A helical minibinder against the CULT domain of a Leptospiraceae protein

A tryptophan on one of the target's strands marks this site, with aliphatic side chains beside it and loops bearing prolines, histidines and charged residues around it. The target was a CULT domain-containing protein from a Leptospiraceae bacterium. Every structure and binding outcome here was computed, and none came from an experiment.

Target sequence: MRLIPLAEQKPGSEYPDAVRELLRSRNTKLRDAEETRELHQKERSEYAPWLVCARCAEPITMPENACSVDGRHRHICTNPQGITFEIGCFTQAPGVQTVGPEIIEHTWFAHYAWRIALCSRCHTHLGWCYTQERSADTDTLTKFAGLILNRLRAGNMPGSFS

Starting minibinder, 80 residues: MSEIEKQFEELLSQLREAAKRKREEGLKPYLDDLADEFEFQGSGLAIYVLKEGKNSEEAKAKAKEFLEAMEKLVKEILSQ

Computed backbone of the complex, before any changes:
């Protein structure tokens, strides 16, 4: 039985939900401090915005990869140990590495087997990569990443100019 | 399967010992999170094996994949 605070219970359609605010934190800073955009854009023409590992800043995925699974981008899931995660769904997450075999047991997404997804650089557990089991449904994604949103933050690709 | 379980327990012990050292150094215990997830994946694998009702070839292959992936990762982490 789940009780949700009033402000967080509003659908994400009218005003920023938690996912949009996480993905927009850089845009909000740009909006608040927008004066030298021209110079900033010129110096940043080779960068694309990233969601990075909150621990080590490794680029994990891009906001453009956000997708919906079972009609939602954001899911609140609880594992058998009682630990609850808020995950966002992404079509790909090149900054993670997967570990272990595909396992259907304990999955939160029917017909999707999961594998552990770690930050490729620092091995922080960032979520799970899901693969559809044996063409269960042609109307759904073949695979996606479910990433723990509070273990990501907005950032630029590290190491481009270091 | 008994040899697989022994190898898993050894790898998990190595990972948890590394996590203990990182905590003693004042670093965040990210390796504890990793060790917990490996244990969880092993639990799911064990349920899969029970559903097969015996040591099927598919169950053996999945268990080998699990151990190989875990061993590779533990070696990578310990070499850093």
């Amino acid at each position: 039985m789940r009780l949700i605070p009033l402000a967080e219970q509003k659908p994400g359609s009218e005003y920023p939900d938690a996912v949009r605010e996480l993905l927009r934190s850089r845009n909000t800073k740009l909006r608040d401090a927008e004066e030298t955009r021209e110079l900033h854009q010129k110096e940043r023409s080779e960068y694309a915005p990233w969601l990075v590992c909150a621990r080590c800043a490794e680029p994990i995925t891009m906001p453009e990869n956000a997708c919906s699974v079972d009609g939602r981008h954001r899911h609140i899931c609880t594992n058998p140990q009682g630990i609850t995660f808020e995950i966002g769904c992404f079509t790909q997450a090149p900054g993670v590495q997967t570990v272990g075999p595909e396992i259907i047991e304990h999955t939160w997404f029917a017909h999707y087997a999961w594998r552990i997804a770690l930050c490729s650089r620092c091995h922080t557990h960032l979520g799970w990569c899901y693969t559809q089991e044996r063409s269960a449904d042609t109307d759904t994604l073949t695979k996606f990443a479910g990433l723990i949103l509070n273990r990501l933050r907005a950032g630029n690709m590290p190491g481009s100019f270091s | 399967m008994s040899e697989i379980e022994k190898q898993f327990e050894e790898l998990l012990s190595q990972l948890r010992e590394a996590a203990k050292r990182k905590r003693e150094e004042g670093l965040k215990p990210y390796l504890d999170d990793l060790a917990d997830e490996f244990e969880f994946q092993g639990s799911g694998l064990a349920i899969y094996v029970l559903k097969e009702g015996k040591n099927s070839e598919e169950a053996k292959a999945k268990a080998k994949e699990f151990l190989e992936a875990m061993e590779k990762l533990v070696k990578e982490i310990l070499s850093q």

In the starting model, the binder's helix 2 ran from the target's Arg55, past Ile116 and Trp114, to Glu105, while helix 3 covered the target's Pro101. At each step a script mutated the best design so far, called the reference, and the variant was compared with it. All mutations were in the binder.

Step 1. L45Q with E65D was predicted to bind much more weakly, and the starting design remained the reference. Leu45 in helix 2 had rested against the target's Ile103, and Glu65 in helix 3 against its Pro101. The variant could not be placed reliably, so its contacts were unknown. A polar amide and a shorter acid may both have offered too little hydrocarbon to these nonpolar partners.

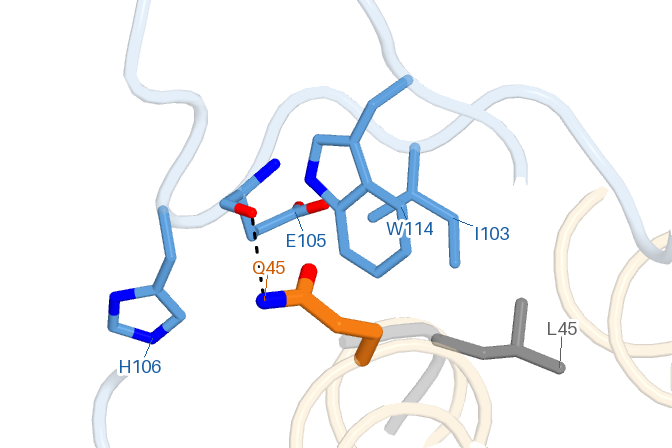
L45Q near the target's Ile103, Glu105, His106 and Trp114, with the old side chain in gray, the new one in orange and target residues in blue. Here and below, any dashes link polar atoms that lie close in one sampled model; the text follows the consensus of the predictions, so the two can differ.

Step 2. K28M and Y30M, both in helix 2, weakened predicted binding and were dropped. Lys28 had lain against the target's Arg55, whereas Met28 found no stable partner. Met30 kept Tyr30's contact with Arg55 but lost the one with target His123. The binder shifted: its Leu34 left Leu118, and its Glu37 gave up Ile116 and a hydrogen bond to Trp128 while pairing with Arg151. The new salt bridge apparently did not make up for these losses.

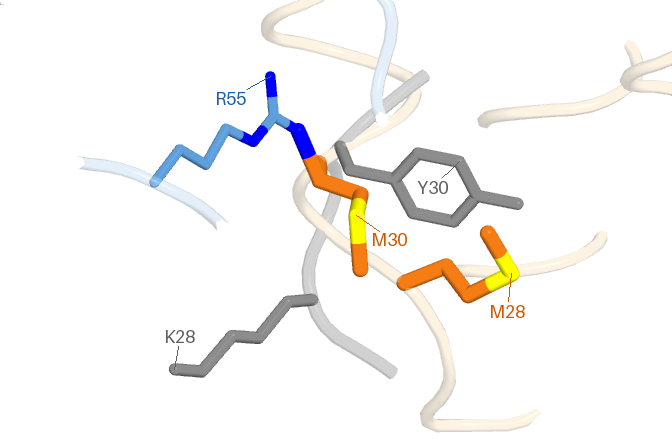
Y30M and K28M beside the target's Arg55, with the old binder laid onto the new pose.

Step 3. With F40I and L45I in helix 2, the binder was predicted to bind much more tightly, and this became the reference. Ile40 retained all of Phe40's target partners (Asn79, Pro80, His106 and Trp114) and added Gln81. Ile45 met the target's Ile103 as leucine had. Compact, branched side chains may have fitted this surface more closely, though neither mutation was tested alone. The gain came even though the binder's Gln41 lost its hydrogen bond to the backbone of Val99.

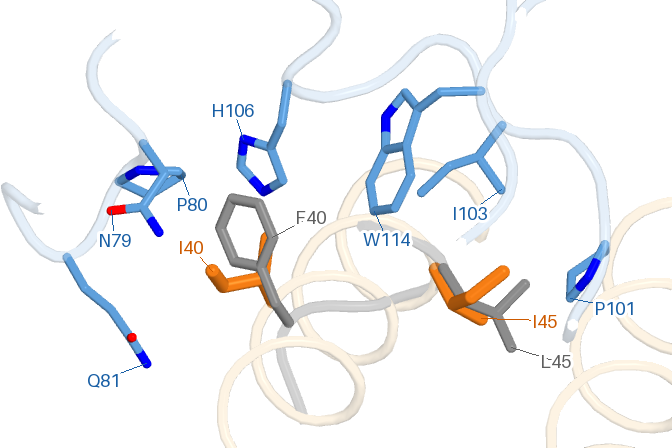
F40I and L45I among the target's Asn79, Pro80, Gln81, Ile103, His106 and Trp114.

Step 4. Y30L, I40V and Q41N, all in helix 2, gave much weaker predicted binding and were discarded. Leu30 kept most of the tyrosine's contacts but lost the target's Thr124, and Val40 only grazed Asn79 and Gln81. Gln41 had hydrogen-bonded to the backbone of target Pro101 while lying against Ile103, Trp114 and Ile116; Asn41 held none of these. The pose moved, and new contacts such as binder Ile45 with Trp114 did not compensate. The shorter side chains probably lacked the necessary reach.

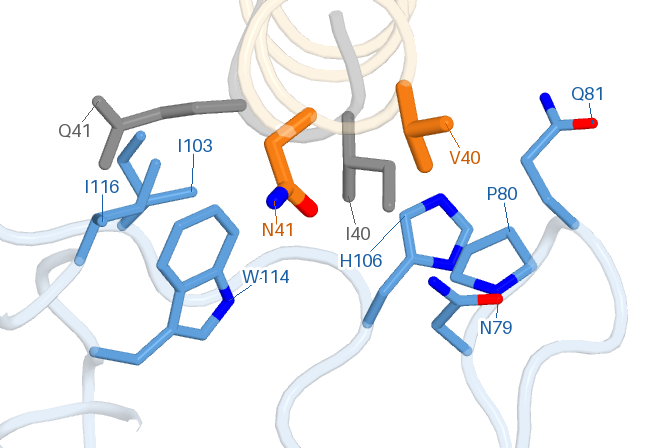
Q41N and I40V facing the target's Asn79, Gln81, Ile103, Trp114 and Ile116.

Step 5. The variant carrying E37M and E76D was predicted to bind far more weakly, leaving the reference unchanged. Glu37 in helix 2 had touched the target's Ile116, His125 and Trp128, with a hydrogen bond to the last. Met37 lay against Leu118 and His125 in a different binding pose. In helix 3, Asp76 lost the contact Glu76 had made with target His123. Methionine is a poor hydrogen-bond acceptor, so this mutation may have removed a polar anchor.

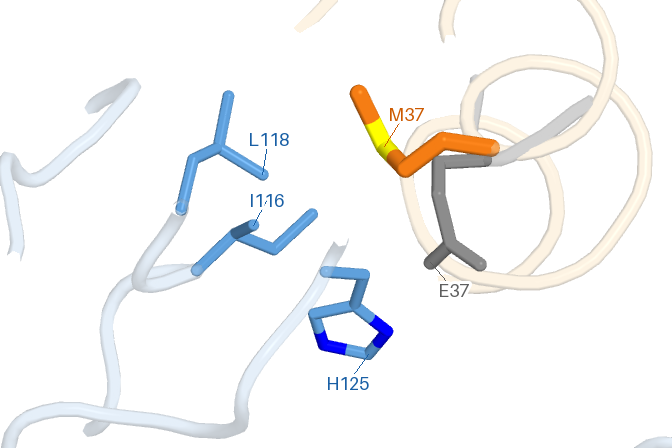
E37M near the target's Ile116, Leu118 and His125, with the old binder laid onto the new pose.

Step 6. K54E, F66L and L73V together were predicted to bind more tightly, and all were carried forward. Binder position 54, in a loop, had no lasting target contact before or after. In helix 3, Leu66 took over Phe66's contact with the target's Pro101, while Val73 gave up Leu73's contacts with Val99, Leu118 and His123. The binder's Gln41 gained contact with Pro101, and its Glu65 formed a salt bridge with Arg115. Smaller side chains may have let helix 3 settle differently, since their own contacts did not explain the gain.

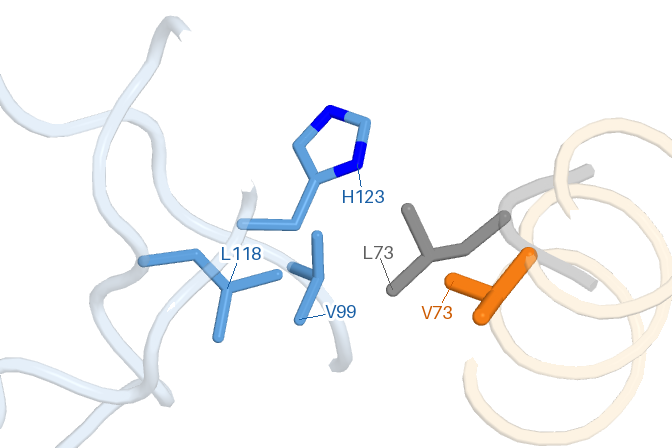
L73V opposite the target's Val99, Leu118 and His123.

Step 7. Predicted binding tightened with D36N and E37D in helix 2, making this variant the reference. Asn36 touched the target's Gln81 as the aspartate had, but without a charge. Asp37 preserved Glu37's contact with Ile116 and hydrogen bond to Trp128, and added a hydrogen bond to His125. The shorter acid seemed well placed to accept bonds from both rings. Nearby, binder residues Leu27, Tyr30 and Asp33 picked up Arg55, Arg151 and Phe85 respectively, although Tyr30 left His123.

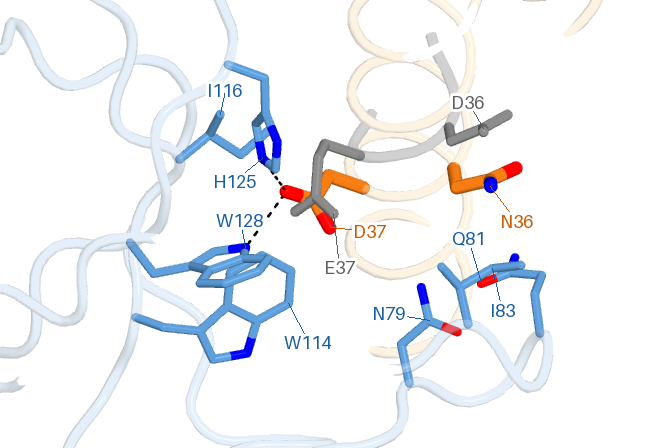
E37D and D36N with the target's Gln81, Ile116, His125 and Trp128.

Step 8. N36D and L66M led to much weaker predicted binding and were not kept. Asp36 lost Asn36's contact with the target's Gln81, while Met66 spread beyond Leu66's partner, Pro101, to Gly100 and Ile116. The pose shifted, and the binder's Asp37 paired with Arg151, but its Leu27 left Arg55 and its Tyr30 left Thr124 and Arg151. Earlier references had accommodated Asp36, so the cause may have been the longer methionine or the placement of that acid beside Asp37.

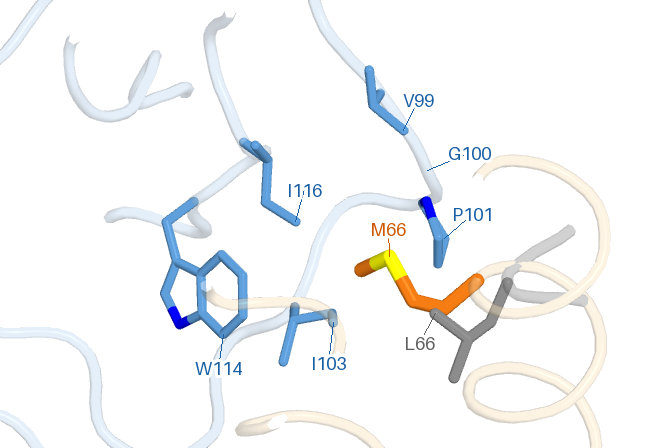
L66M near the target's Gly100, Pro101 and Ile116.

Step 9. A variant with E25S, D33E and F38W was predicted to bind much more weakly and was set aside. Glu25 in helix 1 had only brushed the target's Arg55. In helix 2, Asp33 had touched Phe85 and His125 and formed a salt bridge with Arg151, and Phe38 had covered Val99 and Ile116. No dependable pose emerged. The longer acid or the larger ring could have crowded a closely fitted region.

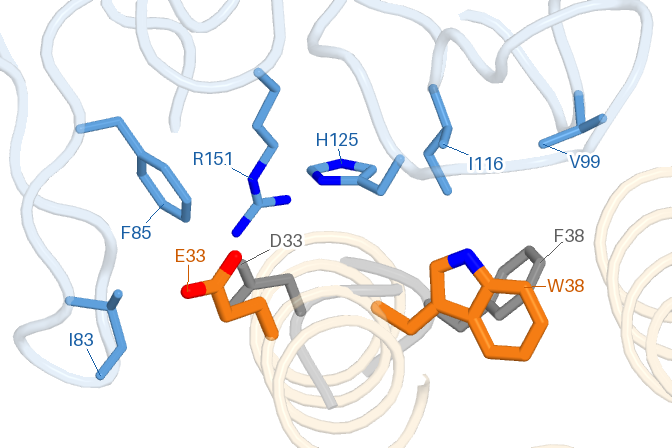
D33E and F38W laid onto the earlier pose, near the target's Phe85, Val99, Ile116, His125 and Arg151.

Step 10. Y30F, K51S and L66K sharply weakened predicted binding, so the reference stood. Tyr30 had contacted the target's Arg55, Thr124 and Arg151, Lys51 at the far end of helix 2 had paired with Glu105, and Leu66 had rested on Pro101. The variant's position on the target was uncertain. Serine could not form the salt bridge, and Lys66 would have brought charge to a nonpolar contact, so the missing tyrosine hydroxyl could not be singled out.

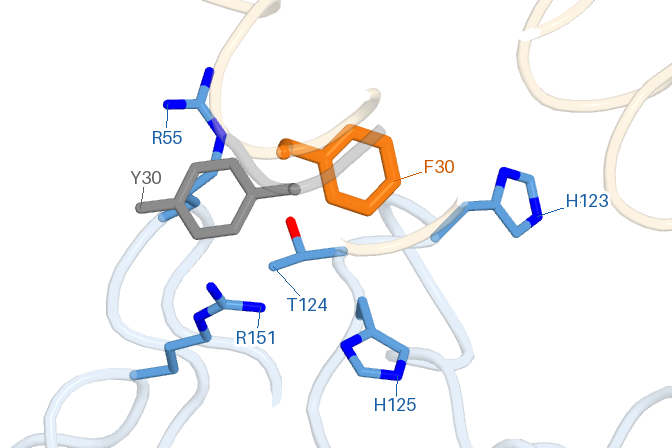
Y30F laid onto the earlier pose, near the target's Arg55, Thr124 and Arg151.

Step 11. Y30W with E76H left predicted binding about the same, and the reference was retained. Trp30 kept the target's Thr124 but exchanged Arg55 and Arg151 for His123 and His125. His76 maintained Glu76's contact with His123 and added a hydrogen bond to it. Meanwhile the binder's Leu27, Asp33 and Phe38 lost Arg55, His125 and Val99 respectively. Gains around the histidine loop may have roughly balanced those losses.

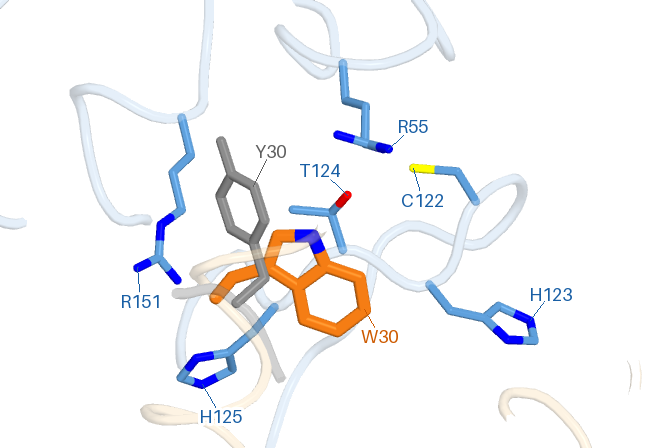
Y30W among the target's Arg55, His123, Thr124, His125 and Arg151.

Step 12. Much weaker binding was predicted for Y30D with G44H, which were rejected. Asp30 lost the tyrosine's contact with target Arg151 but formed a salt bridge with Arg55 and a hydrogen bond to the His125 backbone. In helix 2, His44 pressed against the target's Ile103 and Glu105, which Gly44 had scarcely reached. The binder's Lys28 came close to the like-charged Arg55, and the Leu27, Asp33 and Phe38 contacts lost in step 11 were lost here too. Charge repulsion, loss of the ring or crowding at position 44 may have outweighed the new bonds.

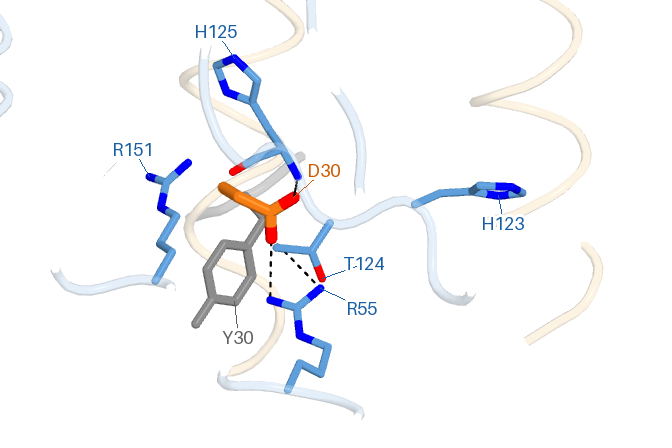
Y30D with the target's Arg55, Thr124, His125 and Arg151.

Step 13. With I40M and E65V, the binder was predicted to bind more weakly, and neither mutation was adopted. Met40 held the target's Pro80, His106 and Trp114 but lost Asn79 and Gln81. Val65 still touched Gly100 and Pro101 but could not replace Glu65's salt bridge with Arg115. Farther along helix 2, Ser43 lost its hydrogen bond to His106, and Ile47 and Lys51 parted from Glu105. A poorer fit at position 40 may have loosened that end.

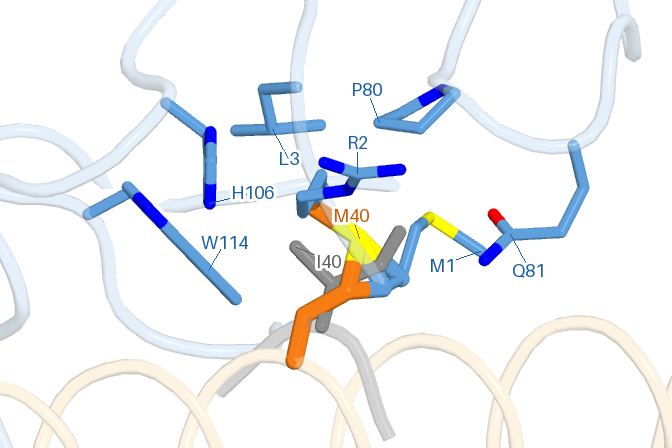
I40M near the target's Pro80, Gln81, His106 and Trp114.

Step 14. I47V and A69R caused a large fall in predicted binding and were dropped. Ile47 in helix 2 had lain against the target's Glu105, and Ala69 in helix 3 against its Val99. The model did not settle on a credible complex. A long, charged arginine probably suited the small nonpolar space poorly, especially near the target's Arg115, though the shorter Val47 may have contributed.

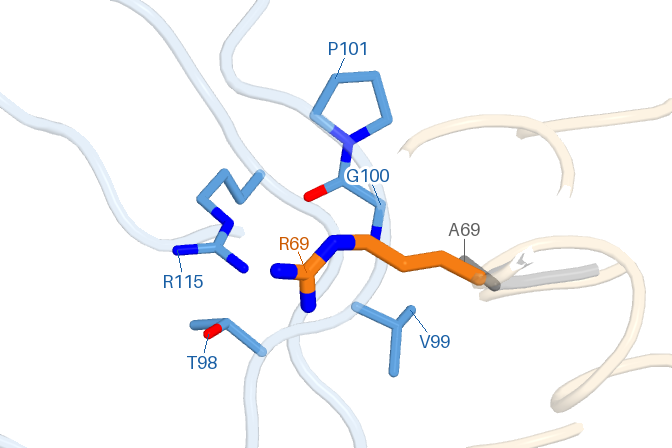
A69R laid onto the earlier pose, near the target's Val99, Pro101 and Arg115.

Step 15. Y30S with Q41F was predicted to bind far more weakly, and the reference stayed. With no trustworthy pose, only the old contacts offered clues. Serine was probably too small to span the target's Arg55, Thr124 and Arg151 as Tyr30 had. Phenylalanine could not reproduce Gln41's hydrogen bond to the Pro101 backbone, and may have been too bulky between Ile103, Trp114 and Ile116.

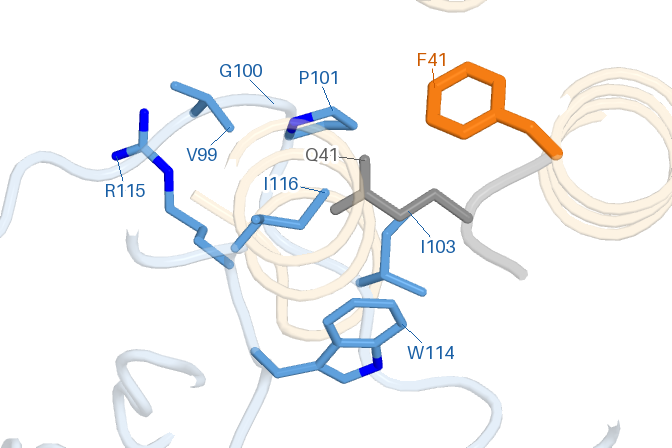
Q41F laid onto the earlier pose, near the target's Pro101, Ile103, Trp114 and Ile116.

The best design overall came from step 7 and carried D36N, E37D, F40I, L45I, K54E, F66L and L73V. It was predicted to bind much more tightly than the starting design, with a confidently modelled interface.

Final sequence: MSEIEKQFEELLSQLREAAKRKREEGLKPYLDDLANDFEIQGSGIAIYVLKEGENSEEAKAKAKELLEAMEKVVKEILSQ

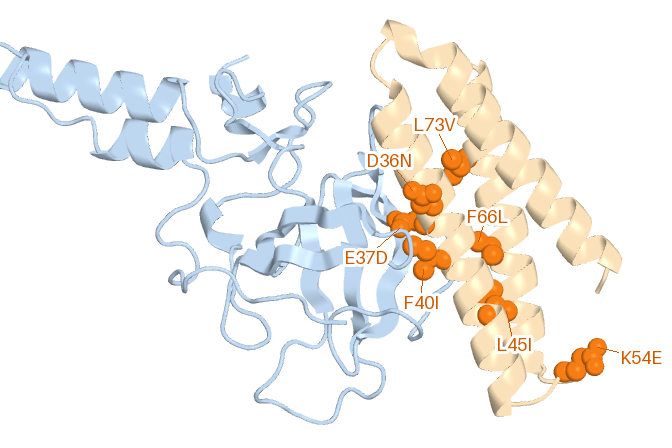
The final complex, with the target in pale blue, the binder in pale orange and side chains that differ from the start as orange spheres.

Mutations always came in groups, so the preferences at single positions are inferences. The predictions favored an interface carried by helix 2, with branched nonpolar side chains at its center: Ile40 between the target's Pro80 and Trp114, and Ile45 on Ile103. Alongside them, Phe38 covered Val99 and Ile116, and Gln41 was long enough to bond to the Pro101 backbone. The target's His125 and Trp128 were best served by a short acid at binder position 37, with neutral Asn36 facing Gln81. Position 30 favored tyrosine, with tryptophan apparently tolerated.

In helix 3, the models favored modest nonpolar side chains: Leu66 on the target's Pro101, Ala69 on Val99, and a small Val73. Around the edge, they favored keeping the salt bridges from binder Asp33, Lys51 and Glu65 to target Arg151, Glu105 and Arg115. They argued against shortening positions 40 and 41, removing the acid at 37, adding bulk at 38, 41 or 44, and placing long or charged side chains at 66 or 69. Added contacts were no guarantee of tighter predicted binding when existing ones were lost along the way.